# Substitutions in a minibinder against a bacterial tRNA methyltransferase

An asparagine at the start of a helix lies in the middle of this binding site, with a methionine beside it and a partly hydrophobic helix nearby. The target is a bacterial tRNA (guanine-N(1)-)-methyltransferase C-terminal domain-containing protein, and the binder is a helical miniprotein of 78 residues. All structures and outcomes here are computed rather than measured, so real binding may differ.

Target sequence: MSLSLVSLRSLPVYVVLLHHPIVNRKGAIVTTAVTNMDIHDISRSARTYGAQGYFLVTPILDQHELVGRILAHWRTEESRKQHPDRVEAVSLVRLVSTFEDVKAAIRAKHGQDPEVVLTDARPLPKSISYADYRRELEERRHSGGNPKPVVLVFGTGWGVSDTFYPEVHRILAPVYGPEGNGGYNHLSVRSAVAIILDRLFGL

Starting binder: MTNLTLDDKDEIAASFVYFWFRNKGRATRQEALEEMIEQFGDEVSEEDIEKFVDFLYDNRQEAFDYWLTGMGDFLYRF

In silico complex, binder last:
């Protein structure tokens, strides 16, 4: 086996934040607003762990205009001069209308569809542990060829609607605290992204 | 004093700026309040929403600047 086949393989990983279809507290399907904390904190986590992109998904066109102004602000020479590390992180953000747009962008760049991985605070059937999935991903990274890209899907609000489930190939177990701690499981999405990226890709 | 978390404030501020921009800066305080109650009244108390919307409305330019940059202490000033 040549060193060129082993030493340079990388696994494309993307973070996706869905603003639609999301459930609210009453279980109705809604669209949530894009927030600055989610833009900045998630892009910083994604950049830290080597994700190739961070997709924000909302069908609301007025949000595209407003979020587009946020992103343009971080592309100016003034922002690059004043906050170069933040510019690098925010440069990962890609605003799209639908999850199909995410898949199309990944297909265009990598030549194949991604494996879609759902994260959720709720216990869902047939979930995989972080240890097992990390092992799978490490094997793929070293297997050679053009490994299938991975999309980690996060929801806002009270979680991703089950109308999204036909898109899903894998489900990660919830992030739980220790046994006997009452089952508290109410992390912000920003914290969930950081923890999950670290469990899958951290040292 | 409110029970709004920082996440509540960020989400309400984002929606307020969206609503304000969509109405070309012409929305009244009451219209902004009613819109935020419609969007968030099932999640947080209307009293807390009213207090925060009053703060946002009185400080609209700073809310927009915070929304644009994501920087500074604007949300902590409430």
């Amino acid at each position: 086996m040549s060193l060129s086949l082993v030493s340079l393989r990388s696994l494309p990983v993307y973070v996706v934040l869905l603003h639609h279809p999301i459930v609210n507290r009453k279980g109705a399907i809604v669209t949530t607003a894009v927030t600055n904390m989610d833009i900045h904190d998630i892009s910083r986590s994604a950049r830290t762990y080597g994700a190739q992109g961070y997709f924000l998904v909302t069908p609301i066109l007025d949000q595209h205009e407003l979020v587009g102004r946020i992103l343009a602000h971080w592309r100016t020479e003034e922002s690059r001069k004043q906050h170069p590390d933040r510019v690098e992180a925010v440069s990962l953000v890609r605003l799209v209308s639908t999850f199909e747009d995410v898949k199309a962008a990944i297909r265009a760049k990598h030549g194949q569809d991604p494996e879609v991985v759902l994260t959720d605070a709720r216990p869902l059937p047939k979930s995989i542990s972080y240890a097992d999935y990390r092992r799978e991903l490490e094997e793929r990274r070293h297997s050679g060829g053009n490994p299938k890209p991975v999309v980690l899907v996060f929801g806002t609000g009270w979680g991703v609607s089950d109308t999204f489930y036909p898109e899903v190939h894998r489900i990660l177990a919830p992030v739980y605290g220790p046994e006997g701690n009452g089952g508290y499981n109410h992390l912000s999405v920003r914290s969930a992204v950081a923890i999950i990226l670290d469990r899958l890709f951290g040292l | 004093m409110t029970n709004l978390t920082l996440d509540d404030k960020d989400e309400i501020a984002a929606s307020f700026v969206y609503f304000w921009f969509r109405n070309k800066g012409r929305a009244t305080r009451q219209e902004a309040l009613e819109e935020m109650i419609e969007q968030f009244g099932d999640e947080v108390s209307e009293e807390d929403i009213e207090k925060f919307v009053d703060f946002l409305y009185d400080n609209r330019q700073e809310a927009f600047d915070y929304w644009l940059t994501g920087m500074g202490d604007f949300l902590y000033r409430f």

Initially, the binder's first helix lies against target T35, M37 and L66, a loop reaches target R25 and K26, and the end of the third helix meets target N36, I70 and H73. Each mutant is made from, and compared with, the incumbent, meaning the best design so far.

## 1. D7I and D10L

With D7I and D10L, the binder is predicted to bind worse, and the incumbent stays. In the first helix, binder D7 forms a salt bridge with target R190, while binder D10 hydrogen-bonds to target T35 and the M37 backbone. Hydrocarbon side chains can make none of these bonds, which may explain the loss, but the mutant's placement is too uncertain to tell.

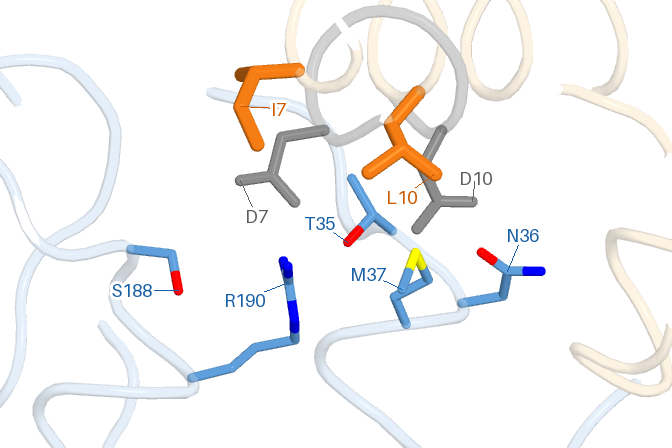
Binder D7I and D10L near target T35, M37 and R190, with old side chains in gray, new ones in orange and target residues in blue. Throughout, dashed lines are the polar contacts of just the one model drawn; the text follows the consensus of the predictions, so the two can differ.

## 2. D42H

D42H leaves predicted affinity about the same and is not kept. In the binder's loop, aspartate forms a salt bridge with target K26 and a backbone hydrogen bond with target R25. Histidine gives these up but still rests against K26 and hydrogen-bonds to it, so a negative charge seems dispensable here.

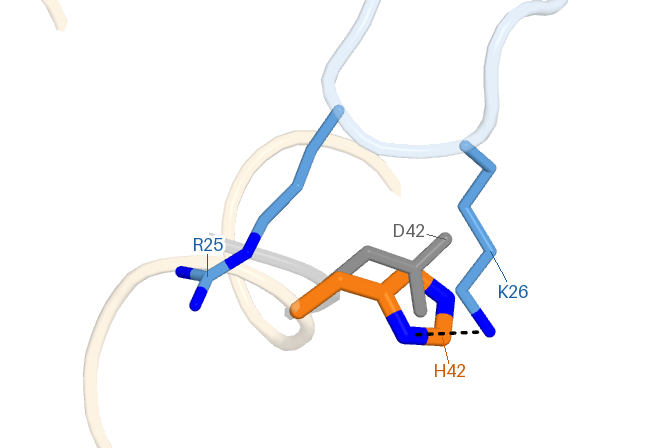
Binder D42H beside target R25 and K26.

## 3. Y18R and F64I

Predicted affinity falls sharply with Y18R and F64I, and both are dropped. Binder Y18, in the first helix, lies against target Q63 and L66, whereas binder F64, in the third, has no consistent partner. The mutant cannot be placed reliably. A charged arginine may suit the leucine surface poorly, though isoleucine could also disturb the binder's own packing.

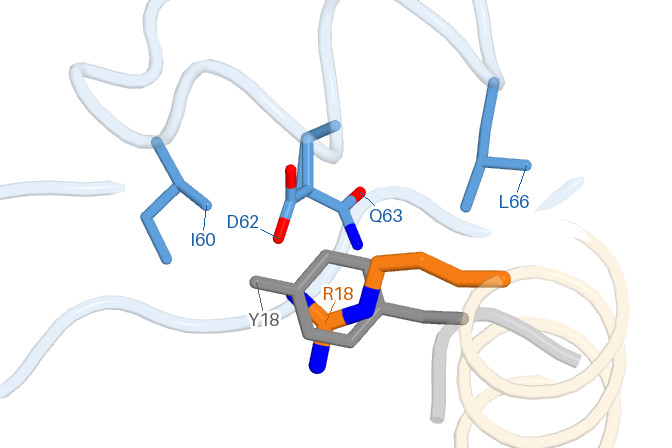
Binder Y18R with target I60, D62, Q63 and L66.

## 4. Y18F

The Y18F mutant is about level with the incumbent by the score, so tyrosine stays. Phenylalanine still covers target Q63 and L66 and also touches target I60 and D62. This suggests that the ring does the useful work and the hydroxyl adds little.

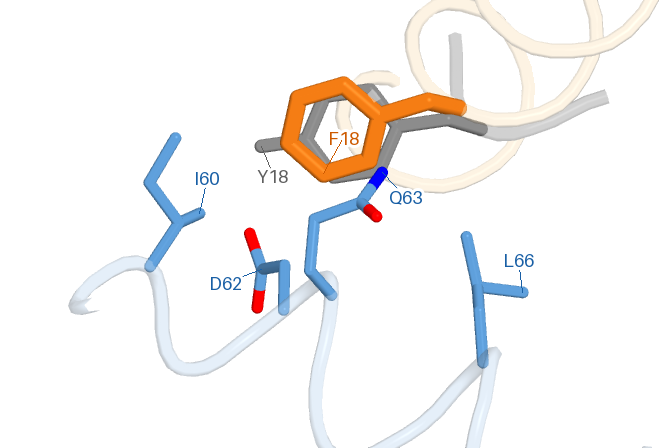
Binder Y18F among target I60, D62, Q63 and L66.

## 5. E11H and Y66S

Together, E11H and Y66S make little difference to predicted binding, and neither is retained. Binder H11 leans on target T35 as the glutamate does. In the third helix, binder S66 lacks the tyrosine's backbone hydrogen bond to target N36, and binder T69 loses its bonds to target H40 and W74. New packing, of binder F64 on target L66 and binder M71 on target N36, may compensate.

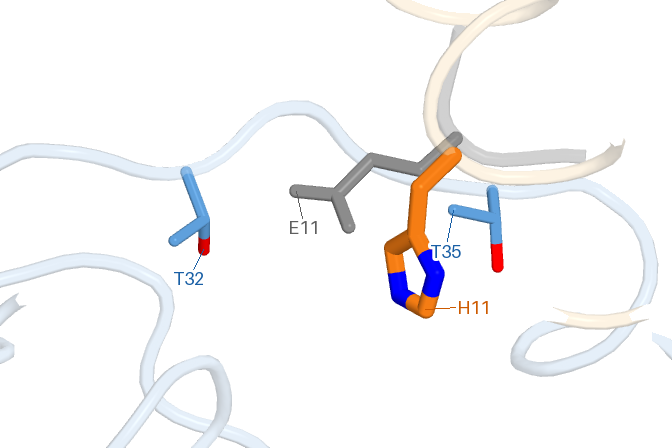
Binder E11H next to target T32 and T35.

## 6. M71D

Predicted affinity holds roughly steady with M71D, and the incumbent stands. Binder M71, in the fourth helix, sits against the ring of target W74. The shorter, charged aspartate finds no lasting partner, and the backbone bond from binder T69 to that tryptophan also disappears. These contacts appear to count for little in this design.

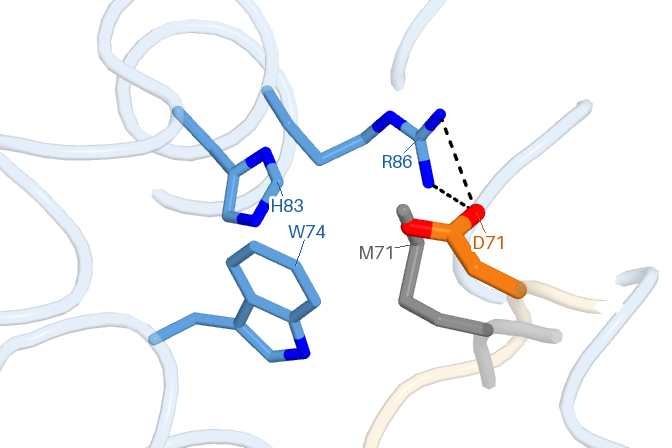
Binder M71D near target W74, H83 and R86.

## 7. A14R and E43N

A14R with E43N is predicted to diminish binding greatly, and the pair is discarded. Binder A14, in the first helix, only grazes target V34, and binder E43, in a loop, brushes target N24, R25 and W158. No dependable bound arrangement emerges for the mutant. Arginine may be too bulky where the helix nears the target, but its effect cannot be separated from that of E43N.

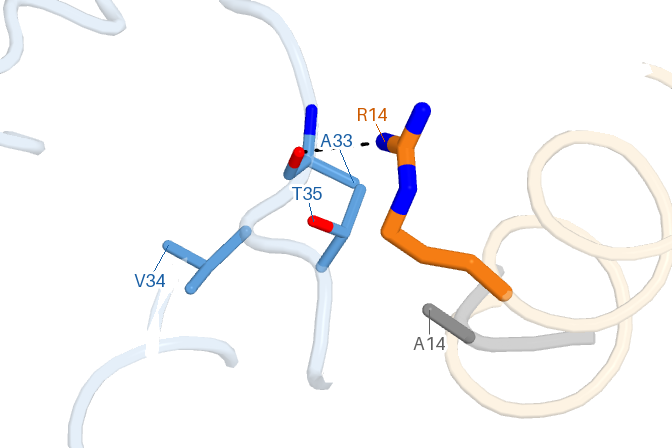
Binder A14R beside target A33, V34 and T35.

## 8. D10L and F21H

The mutant carrying D10L and F21H is predicted to bind better and becomes the incumbent. Binder L10 keeps contact with target M37 but gives up the aspartate's hydrogen bonds. Farther along the first helix, binder H21 preserves the ring contact with target L66 and adds a hydrogen bond to target E65. Meanwhile, binder L6 parts from target M37, and binder T69 from target H73 and W74. Leucine suits a methionine neighbor, and histidine suits a half-polar patch, so either could supply the gain.

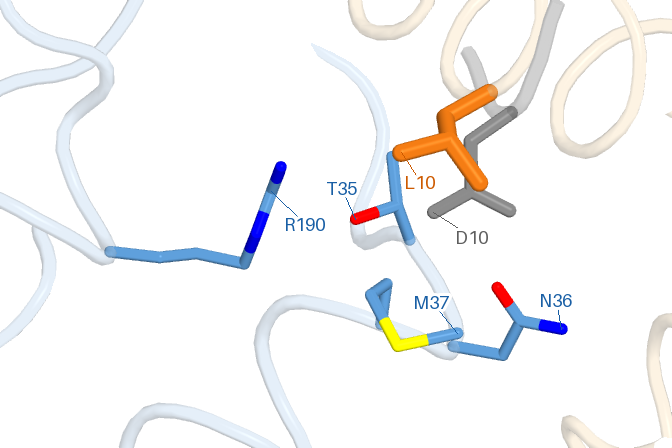
Binder D10L with target T35, N36, M37 and R190.

## 9. L10D and H21Y

Combining L10D with H21Y gives a mutant that is inferior by the score and is set aside. Binder D10 regains its bond to the target M37 backbone. Binder Y21 hydrogen-bonds to target E65 and R69 while still touching L66, so the local contacts do not explain the decline. Binder Y18, however, trades target A33 and the V34 backbone for I60 and D62, hinting that the helix may sit differently.

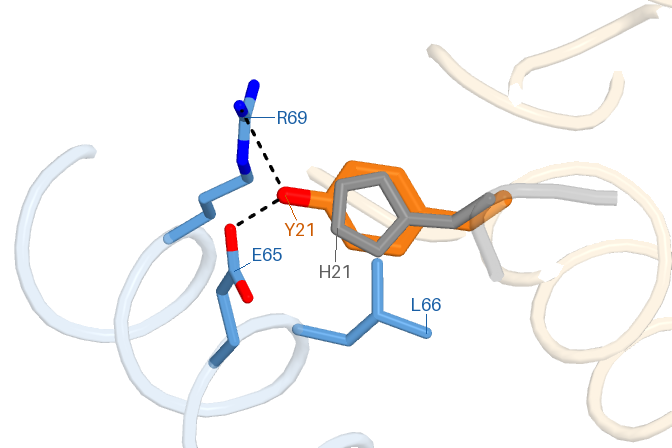
Binder H21Y alongside target E65, L66 and R69.

## 10. L10D and W67F

Predicted affinity rises with L10D and W67F, and both are carried forward. Binder D10 again hydrogen-bonds to target T35 and the M37 backbone, and binder L6 returns to that methionine. In the third helix, binder F67 keeps the tryptophan's packing against target L66 and I70, loses target V67, and gains a backbone hydrogen bond to target N36.

The smaller ring may fit this hydrophobic patch more comfortably, although neither substitution is tested alone. The new incumbent differs from the start only by F21H and W67F, so its advantage does not require leucine at position 10.

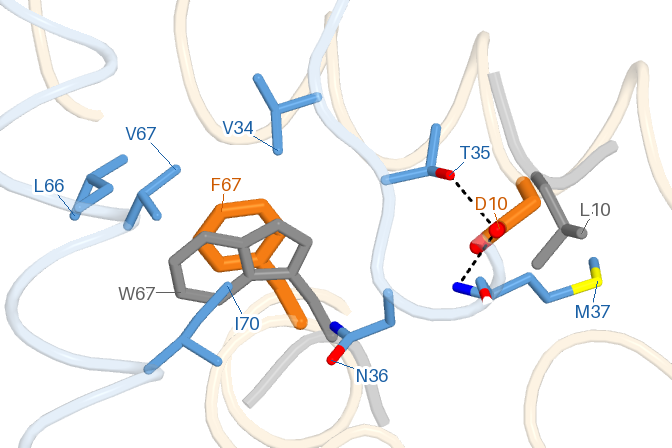
Binder W67F and L10D with target T35, N36, M37, L66 and I70.

## 11. L6F

L6F is predicted to diminish binding, so leucine remains. Both side chains reach target M37 from the first helix, but with phenylalanine, binder D10 loses its hydrogen bond to target T35. The larger, stiffer ring may nudge the helix out of position for that bond.

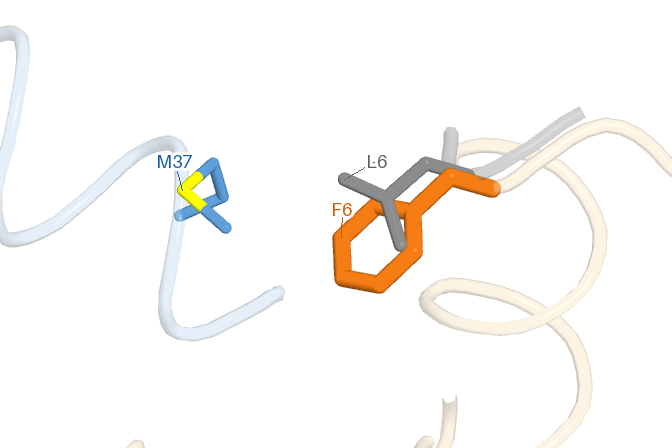
Binder L6F next to target M37.

## 12. V17A and E43Q

With V17A and E43Q, the binder is predicted to bind about as well as the incumbent, which stays. Either residue at binder position 17 only skims target L66. Binder E43 now hydrogen-bonds to target R25 and W158, whereas glutamine keeps just a faint contact with R25. These loop bonds may be worth little, or new packing of binder A14 on target T35 may offset their loss.

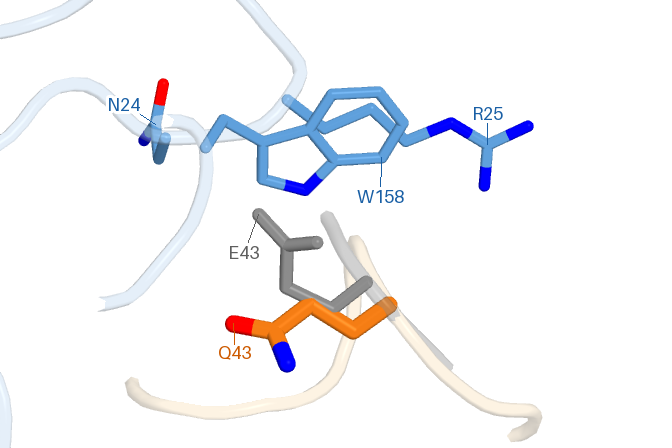
Binder E43Q near target N24, R25 and W158.

## 13. L6Q and T69I

Predicted affinity falls with L6Q and T69I, and neither is adopted. Binder T69 is only loosely engaged in the incumbent, while isoleucine rests on target H73 and makes backbone hydrogen bonds to target H40 and W74. The polar binder Q6, however, leaves target M37, and binder D10 loses its bonds to target T35 and M37. As with L6F, a disturbed first helix is a plausible cause, though T69I may contribute.

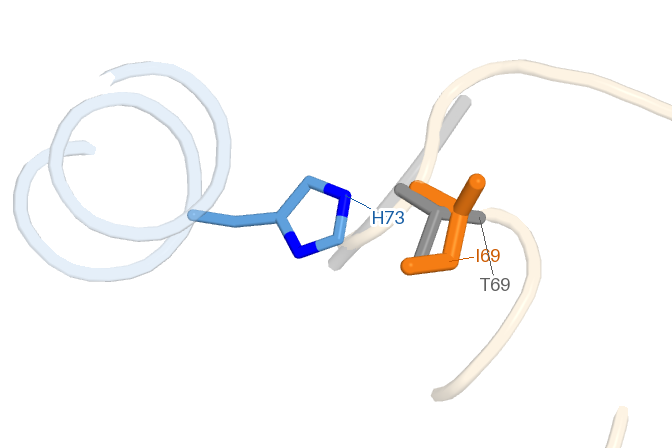
Binder T69I beside target H73.

## 14. D7K

D7K is roughly equal to the incumbent by the score and is not taken up. Reversing the charge removes the salt bridge to target R190, and lysine finds no stable replacement. Binder T69 gains a backbone bond to target H40, which may compensate. Salt bridges open to water also often contribute little.

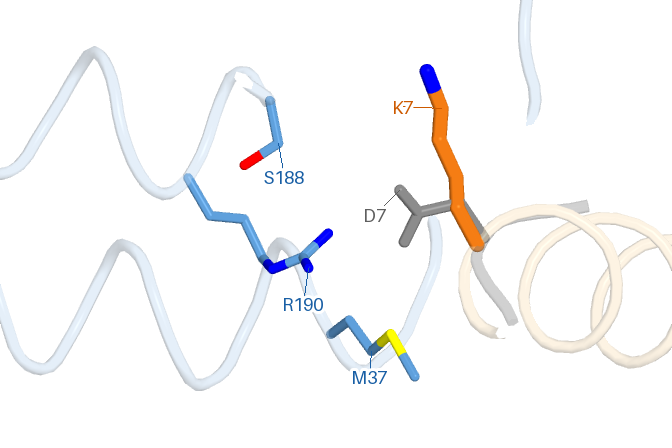
Binder D7K with target M37, S188 and R190.

## 15. Y66A

Y66A is predicted to boost binding greatly, and this mutant takes over as incumbent. Alanine has no persistent target contact and lacks the tyrosine's backbone bond to target N36. Binder M71 moves from target W74 onto N36, and binder F64 leaves target R69.

These contacts do not account for so large a gain. Removing bulk may help the third helix settle, yet serine also removes bulk in mutant 5, without benefit. Alanine's greater preference for helices could explain the difference, as could E11H or the other sequence differences in that mutant.

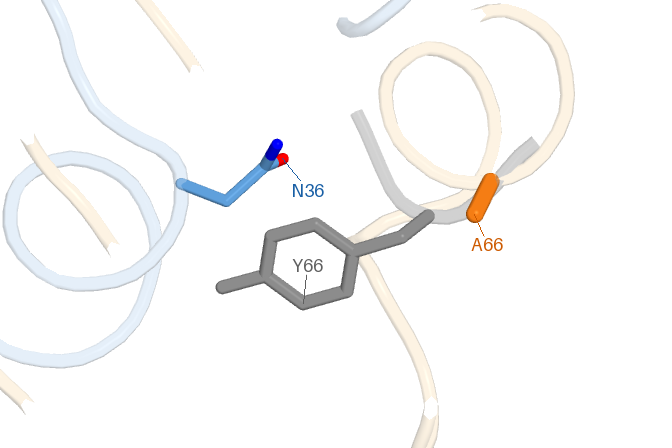
Binder Y66A near target N36.

## 16. G70D

The G70D mutant is superior by the score and replaces the incumbent. In the loop after the third helix, binder G70 makes only glancing contact with target N36 and H40. Aspartate forms a salt bridge with target R86, the likely source of the gain. The improvement comes even though binder D10 now sits near the like-charged target D38 and binder E43 loses its bond to target W158.

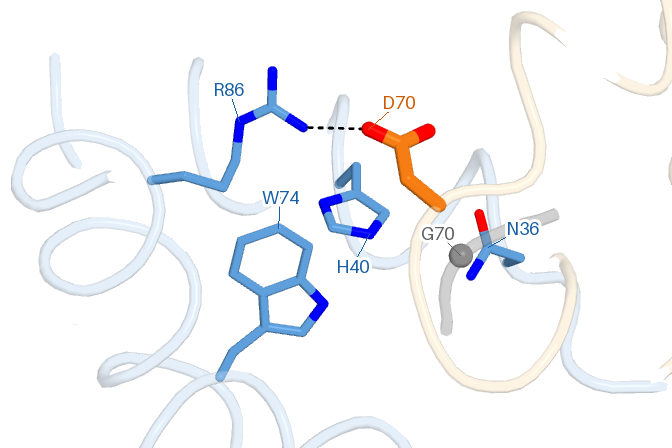
Binder G70D among target N36, H40, W74 and R86.

## The resulting design

The best design overall carries F21H, Y66A, W67F and G70D. It is predicted to bind far better than the start, and its interface is modelled with confidence.

Final binder: MTNLTLDDKDEIAASFVYFWHRNKGRATRQEALEEMIEQFGDEVSEEDIEKFVDFLYDNRQEAFDAFLTDMGDFLYRF

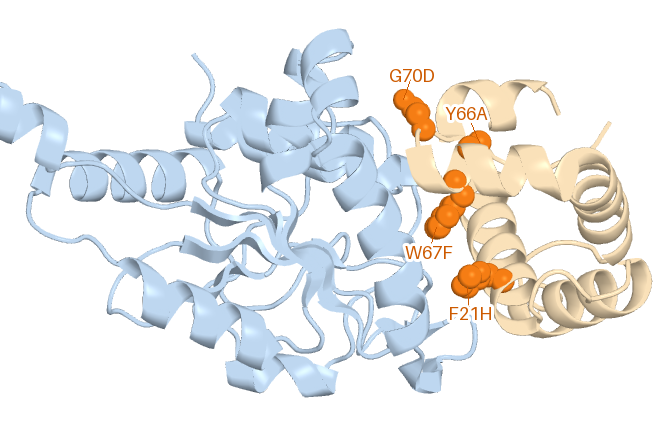
The whole final complex, with the target in pale blue, the binder in pale orange and side chains that differ from the start as orange spheres.

## What this target wants from a binder

The predictions favor a first helix seated on target T35 and M37, with leucine at binder position 6 and a hydrogen-bonding aspartate at 10, although leucine at 10 can also serve. Around target L66, they favor rings: tyrosine or phenylalanine at binder position 18 and, on the evidence of paired substitutions, histidine at 21 and phenylalanine at 67.

Near the end of the third helix, the binder's backbone supplies the hydrogen bonds to target N36. The clearest predicted gains lie here, from alanine at binder position 66 and from an aspartate at 70 that reaches target R86. Binder positions 7, 42 and 71 tolerate the replacements tried.

The predictions disfavor phenylalanine at binder position 6. They also argue against arginine at 14 or 18, glutamine at 6, tyrosine at 21, and hydrophobic residues at both 7 and 10, though each of these cautions rests on a double mutant.